# Antibody Fv design against an HMA domain-containing protein

## The starting interface

The starting design was an antibody Fv modelled against an HMA domain-containing protein from Alphaproteobacteria. Every structure and binding outcome here was computed, not measured.

Target: MKHLLLAASLGLAPVALQADEAETRLHVTGLTCPSCSYIVGTTLKRVDTVEIAEFTEGEAEDGIYVLRYDEAVTDPEALIAAVTGVGYGAALAAGSGS

Starting design: VH: QVQLVQSGAEVKKPGSSVKVSCKASGGTLSNYYIHWVRQAPGQGLEWMGGIRPRRGTTDYNQRFKGRVTITADESTSTAYMELSSLRSEDTAVYYCARENYSDFNDPYDDYWGQGTLVTVSS VL: DIVMTQTPLSLSVTPGQPASISCRSSQSLVDGKDFLLLHWYLQKPGQSPQLLIYFASDRASGVPDRFSGSGSGTDFTLKISRVEAEDVGVYYCMQLLQPPYTFGQGTKLEIK

The predicted pose of the binder on its target:
Amino acid sequence: MKHLLLAASLGLAPVALQADEAETRLHVTGLTCPSCSYIVGTTLKRVDTVEIAEFTEGEAEDGIYVLRYDEAVTDPEALIAAVTGVGYGAALAAGSGS
Amino acid sequence: QVQLVQSGAEVKKPGSSVKVSCKASGGTLSNYYIHWVRQAPGQGLEWMGGIRPRRGTTDYNQRFKGRVTITADESTSTAYMELSSLRSEDTAVYYCARENYSDFNDPYDDYWGQGTLVTVSS
Amino acid sequence: DIVMTQTPLSLSVTPGQPASISCRSSQSLVDGKDFLLLHWYLQKPGQSPQLLIYFASDRASGVPDRFSGSGSGTDFTLKISRVEAEDVGVYYCMQLLQPPYTFGQGTKLEIK
């Protein structure tokens, strides 16, 4: 009479993206002009590895950029700095936490 | 590819109004700024105003002193420009144009309508 | 209003020769760190305007590399290294810094 007890208690990582790819939602403000969203978008794409997955215009001279990038190369602070460096407001979008 | 298709040519009498439409096909006008630009015969380009359709906000060239009304209908992807109290010097080709920001992977471009000739004569 | 002044207003060029068109704004067109809100358009006979150069120096989609733009602050130049027959038309600079957006008077380019 044999019974085998296999206890594999591994903590599961709560959320995991691809090892090299991250996604960030960036809330950008000060988009008062026709070219403003394009200036911000072009600025973000100049940051190494960054791609814009989506842009959604807000109703209050603002918008949300969904950005993908290699987290070994850049990070959310670099994205914010790029946008603020050309004169616009930027913050992580609230959708990442309540 | 987006195309902007404008309404056809019109002949108007002084004192009347004209409303020119600009419809996006193969795309949308939402999330974009739409310019209205005119060109009198043998003359240069003159910016009249523009609209952000989602916000419903407009900018107008004060040269027209409130004779221009720009609107948009997101459900039909159509922008409109209405010019009231027409004068003979309003005879021109009227263009709409949409800035292209949605393709950040390619060189920037914009899309222009084919133009609408409005002739104001007595 | 920002006034845009183009020179020359008319230009007659032998095919294969270079052309240069100047545009001056009444105030700086700099926005942000390195963006110059100045575009160049070509309107060929009987056609709508088409974008050639955006942000003073970047070529629009499908524009041949014989077209180049440069400038700083208030002074901008469009160059065509070798003019071809299809380059005929009227060239406009346009500022997009602030409403009302304004165009230069236009430069008519002809082949002689």

Numbering runs sequentially along each chain. Heavy-chain CDR-H3 lay along the target helix carrying Tyr38 and Lys45, while heavy-chain Arg52 and Arg55 formed salt bridges with target Glu57. Both chains packed against target Pro34. Light-chain Phe35, Leu37 and Phe55 covered target Ile39, and light-chain Asp31 hydrogen-bonded to target Tyr88.

## The Pro34 loop and the CDR-L1 edge

Heavy-chain E99S + Y101G came out level with the starting design in the prediction. Ser99 gave up the glutamate's packing on target Pro34, and Gly101 only grazed target Tyr38, where the tyrosine had rested against Tyr38 and Phe55. Heavy-chain Phe104 gained target Tyr65, possibly compensating. Neither mutation was kept.

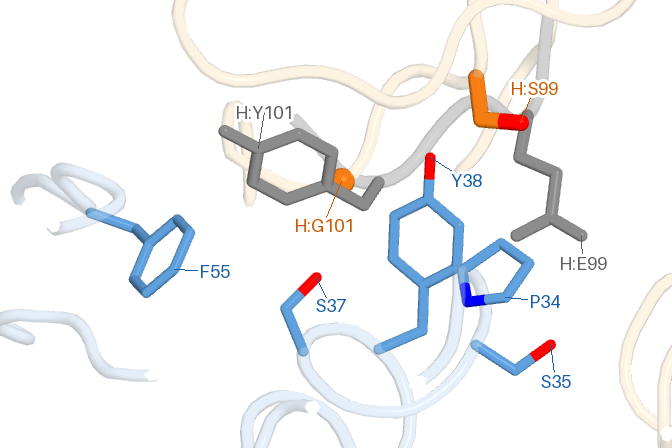
Heavy-chain E99S + Y101G near target Pro34, Tyr38 and Phe55, with old side chains gray, new ones orange and target residues blue. Each close-up shows one of several predicted models, with close polar atoms joined by dashes; the discussion ignores those that don't recur across predictions.

Heavy-chain E99S + light-chain K33P also tied with the start. Ser99 again let go of target Pro34, while the proline settled against target Gly85 and Val86, which the lysine had only brushed. This trade brought no predicted benefit, and the start remained the current lead.

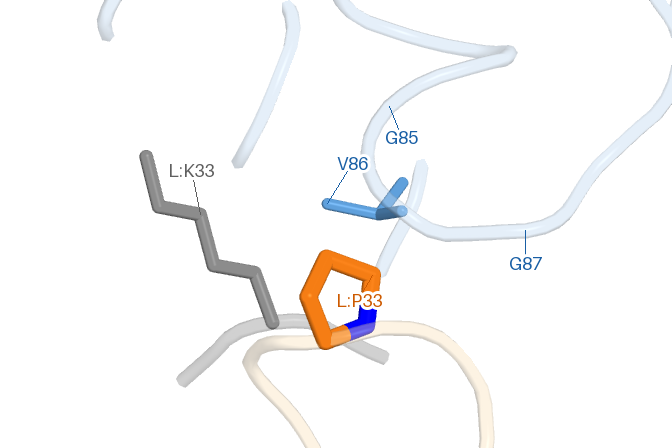
Light-chain K33P beside target Gly85, Val86 and Gly87.

With heavy-chain Y33A + light-chain F35R, the prediction was essentially unchanged. Ala33 no longer reached target Pro34. Arg35 kept target Ile39 but lost the ring's packing on Thr42 and Arg46, placing a positive charge near the latter. New heavy-chain contacts with target Pro34 and Tyr38 may have offset this. The pair was dropped.

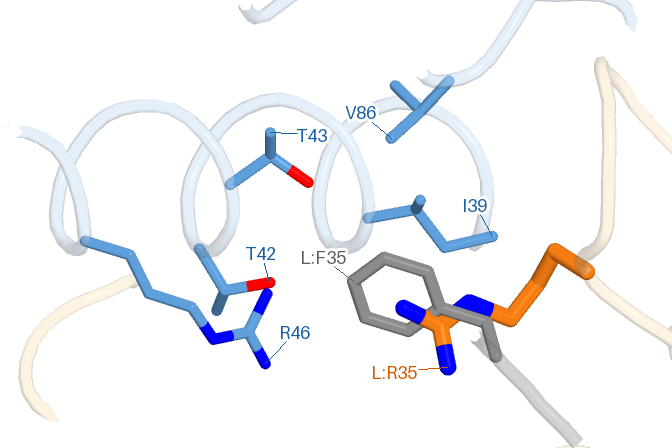
Light-chain F35R near target Ile39, Thr42 and Arg46.

## CDR-H3 and the Tyr38 helix

Heavy-chain Y101R came out ahead in the prediction and became the current lead. Arginine preserved the tyrosine's packing on target Tyr38 and Phe55, adding a hydrogen bond to Ser37 and a salt bridge to Glu57. Its long aliphatic stem and charged tip plausibly suited a site with aromatic rings beside an acid. Heavy-chain Arg52 also gained a bond to the backbone of target Thr32, and heavy-chain Arg55 reached target Ala60.

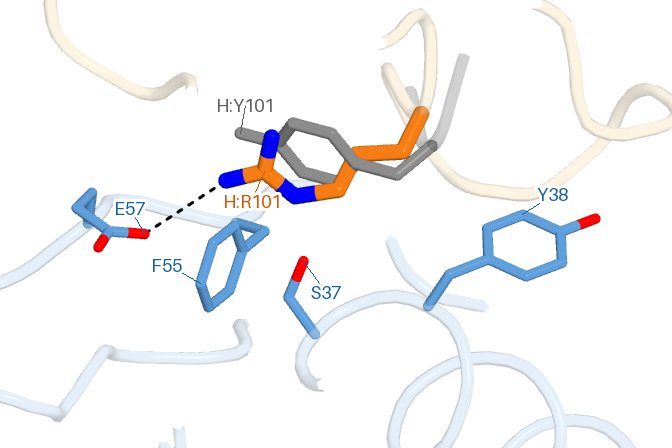
Heavy-chain Y101R among target Ser37, Tyr38, Phe55 and Glu57.

Heavy-chain P107F fell behind the new lead and was discarded. Both residues merely skimmed target Tyr38, so direct contacts did not explain the result. Proline restricts the backbone, and replacing it may have shifted CDR-H3; contacts with target Thr32, Ala60 and Tyr88 disappeared elsewhere.

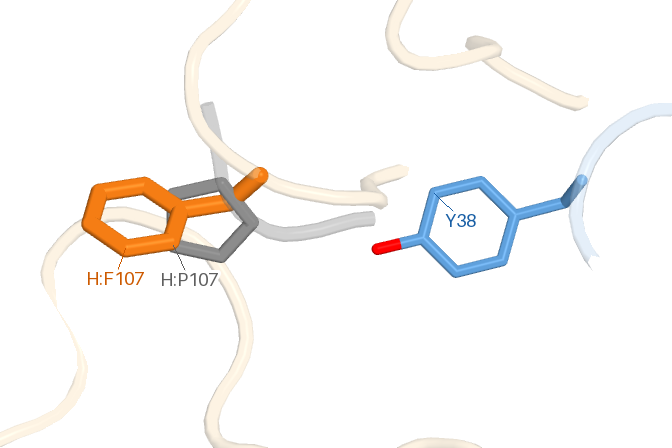
Heavy-chain P107F beside target Tyr38.

The heavy-chain R101L variant finished even with the current lead. Leucine lost the salt bridge to target Glu57 and packed on Pro34 instead, while its backbone hydrogen-bonded to target Ser37 and Tyr38. A positive charge here therefore seemed dispensable, perhaps because backbone bonds could substitute. Arg101 stayed in the lead.

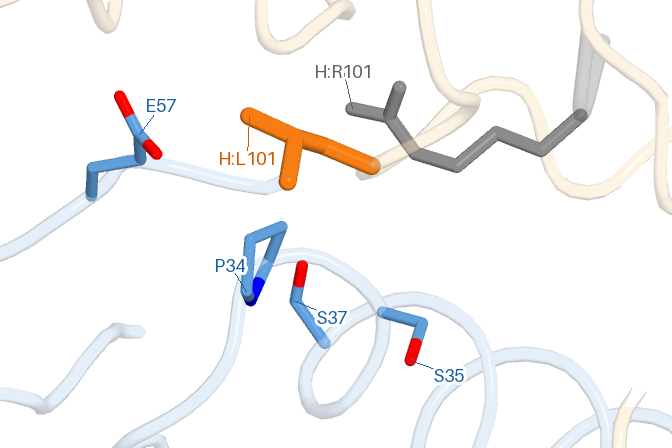
Heavy-chain R101L near target Pro34, Ser37 and Glu57, with the old binder overlaid on the new pose.

Heavy-chain Y108W + light-chain F35Q came out behind in the prediction. Tryptophan retained target Tyr38, added a backbone hydrogen bond to it and reached Ser35, while glutamine held target Ile39 but lost Thr42. Heavy-chain Arg101 also lost its bond to target Ser37. Either the added bulk or the reduced hydrophobic cover could have been responsible, and neither mutation was retained.

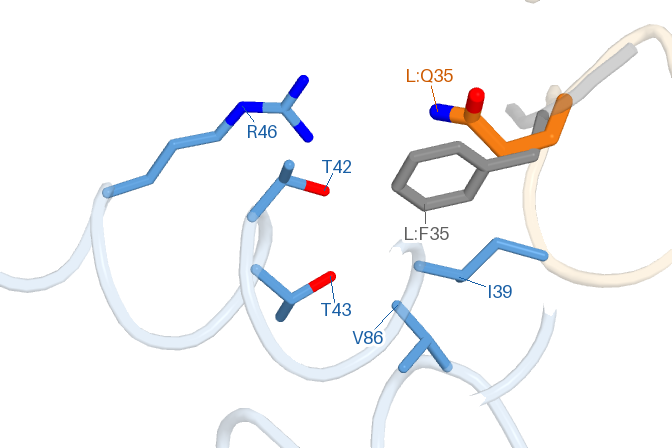
Light-chain F35Q near target Ile39, Thr42 and Arg46.

Heavy-chain Y108L made no appreciable difference and was not adopted. Leucine packed on target Tyr38 as the tyrosine had, and added a hydrogen bond from its backbone. An aliphatic side chain apparently served as well as a ring.

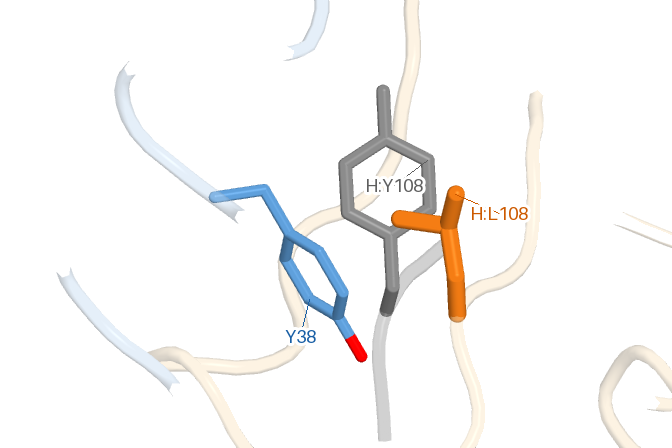
Heavy-chain Y108L beside target Tyr38.

## The light-chain face

Light-chain Y54W, a framework mutation, came out level with the current lead. The tyrosine had grazed target Tyr38, and tryptophan similarly grazed target Thr42. This position seemed too peripheral for a larger ring to matter, and tyrosine stayed.

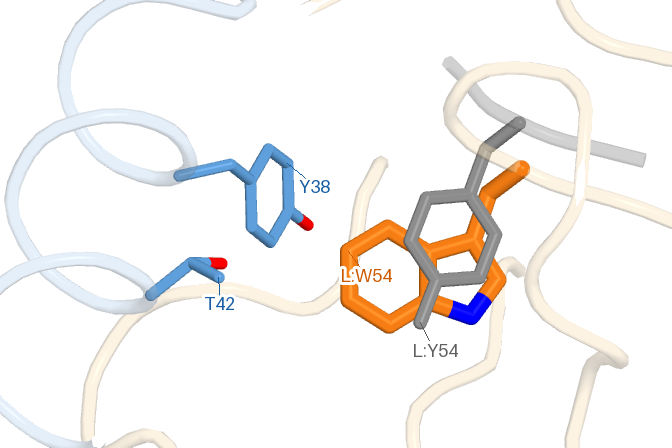
Light-chain Y54W near target Tyr38 and Thr42.

Light-chain L96F likewise left the prediction, and the lead, unchanged. Both side chains lay against target Pro34, whose nonpolar ring can pack with aliphatic or aromatic partners. The bond from light-chain Asp31 to target Tyr88 vanished, as in the preceding variant, without evident cost.

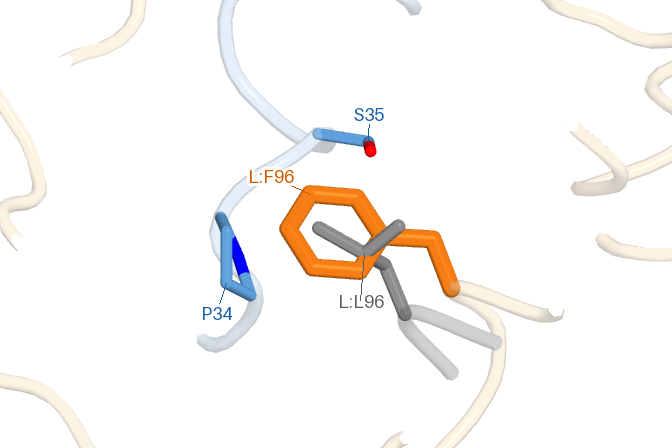
Light-chain L96F beside target Pro34 and Ser35.

The prediction put heavy-chain Y108F + light-chain L37W behind the current lead. Phe108 preserved the packing on target Tyr38, and Trp37 pressed against target Cys33, Ser35 and Ile39, which leucine had scarcely touched in the lead. Contacts with target Thr32, Ala60 and Tyr88 were lost. The indole may have displaced the target, although neither mutation was tested alone. Both were dropped.

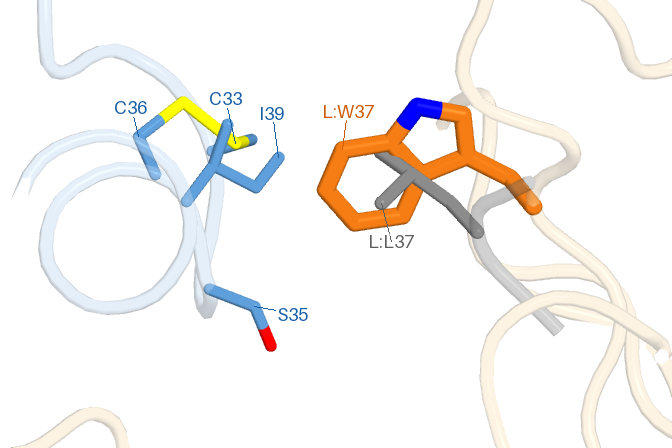
Light-chain L37W among target Cys33, Ser35, Cys36 and Ile39.

## The Glu57 strand and the start of the helix

Heavy-chain N31R came out behind and was set aside. Asparagine had packed on target Thr56 and hydrogen-bonded to the backbone of Glu57. Arginine hardly reached that glutamate and formed no salt bridge. A short amide placed against the backbone apparently suited this spot better than a complementary charge.

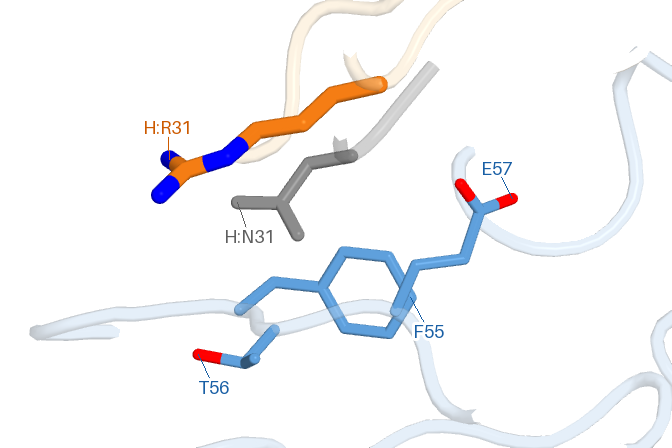
Heavy-chain N31R beside target Phe55, Thr56 and Glu57.

Light-chain Y101T also trailed the current lead in the prediction. The tyrosine had rested on target Pro34, whereas the shorter threonine made no lasting contact. Heavy-chain Arg101 and Phe104 both lost target Phe55, suggesting that the tyrosine helped seat the wider interface. It was retained.

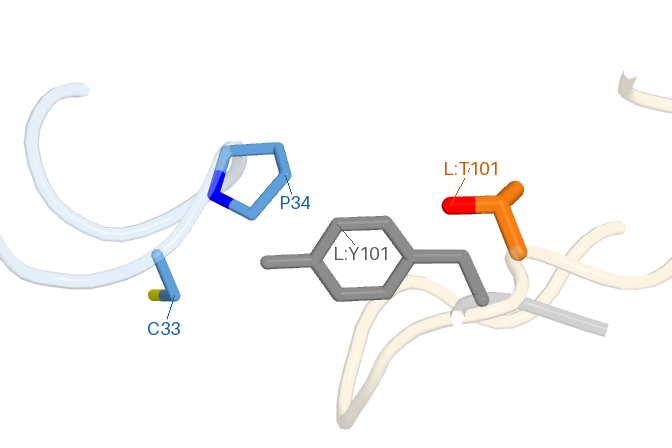
Light-chain Y101T near target Cys33 and Pro34.

For light-chain F55V, the predicted result was a tie. Phenylalanine had spanned target Ser35, Tyr38 and Ile39, while valine met only Tyr38. The broader coverage appeared nonessential, though phenylalanine remained in the lead.

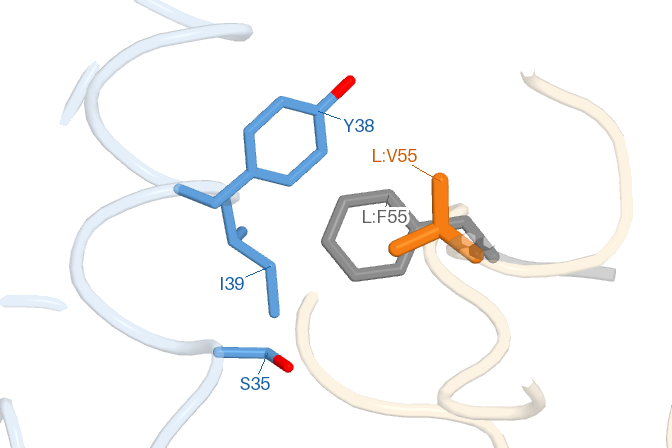
Light-chain F55V near target Ser35, Tyr38 and Ile39.

## CDR-L1 and the Tyr88 loop

Light-chain G32F came out even with the current lead and was not kept. Glycine had brushed target Val86, and the new ring only brushed target Gly87, finding no real packing surface. Heavy-chain hydrogen bonds to the target backbone rearranged without a net predicted effect.

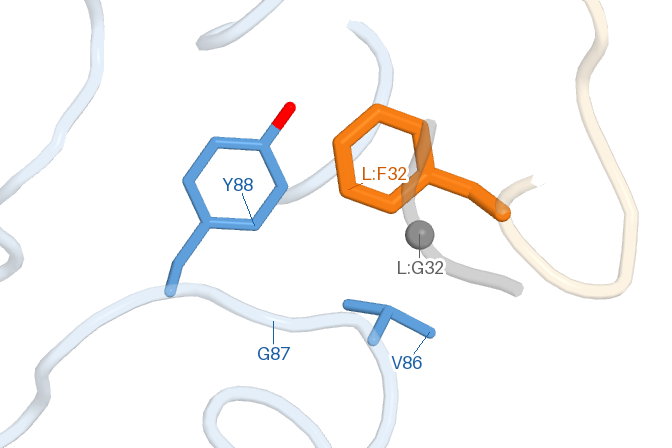
Light-chain G32F near target Val86, Gly87 and Tyr88, with the old binder overlaid on the new pose.

Heavy-chain R101G + light-chain D31R came out far ahead in the prediction and became the current lead. Where light-chain Asp31 had hydrogen-bonded to target Tyr88, Arg31 packed on that ring and bonded to the backbones of target Gly30 and Gly87. Arginine can donate hydrogen bonds to backbone carbonyls, which a charged aspartate cannot, and this plausibly let it bridge the two loops. Heavy-chain Gly101 gave up the arginine's packing and its salt bridge to target Glu57, but bonded through its own backbone to target Ser37 and Tyr38. Glycine there had produced only a tie alongside heavy-chain E99S, but that background differed, so the gain could be assigned only to the pair.

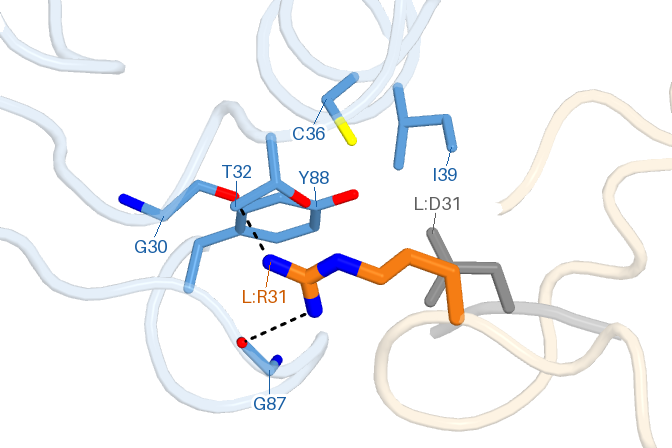
Light-chain D31R among target Gly30, Thr32, Gly87 and Tyr88.

## The whole interface

That variant was the best overall, far ahead of the start in the prediction. Its net changes were heavy-chain Y101G + light-chain D31R, and its interface was modelled with confidence.

Final design: VH: QVQLVQSGAEVKKPGSSVKVSCKASGGTLSNYYIHWVRQAPGQGLEWMGGIRPRRGTTDYNQRFKGRVTITADESTSTAYMELSSLRSEDTAVYYCARENGSDFNDPYDDYWGQGTLVTVSS VL: DIVMTQTPLSLSVTPGQPASISCRSSQSLVRGKDFLLLHWYLQKPGQSPQLLIYFASDRASGVPDRFSGSGSGTDFTLKISRVEAEDVGVYYCMQLLQPPYTFGQGTKLEIK

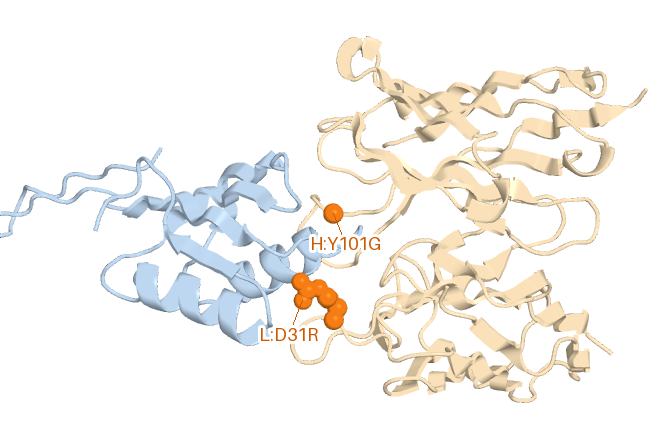
The final complex, with the target pale blue, the binder pale orange and side chains differing from the start as orange spheres.

The predictions favored a binder that combined hydrophobic cover of the target helix with hydrogen bonds to the target backbone. The strongest combination was arginine at light-chain 31, spanning target Gly30 and Gly87, with glycine at heavy-chain 101 against target Ser37 and Tyr38. Single mutations supported keeping a short amide at heavy-chain 31 by the Glu57 strand, an aromatic ring at light-chain 101 on target Pro34, and proline at heavy-chain 107. Heavy-chain Phe104 lay between the target's helix and strands, and heavy-chain Arg52 and Arg55 paired with target Glu57, though these positions were never varied.

Smaller hydrophobic residues were tolerated at heavy-chain 108 and light-chain 55. The predictions disfavored arginine at heavy-chain 31, phenylalanine at heavy-chain 107 and threonine at light-chain 101. They also disfavored the pairs placing tryptophan at heavy-chain 108 or light-chain 37, where extra local packing came with losses elsewhere.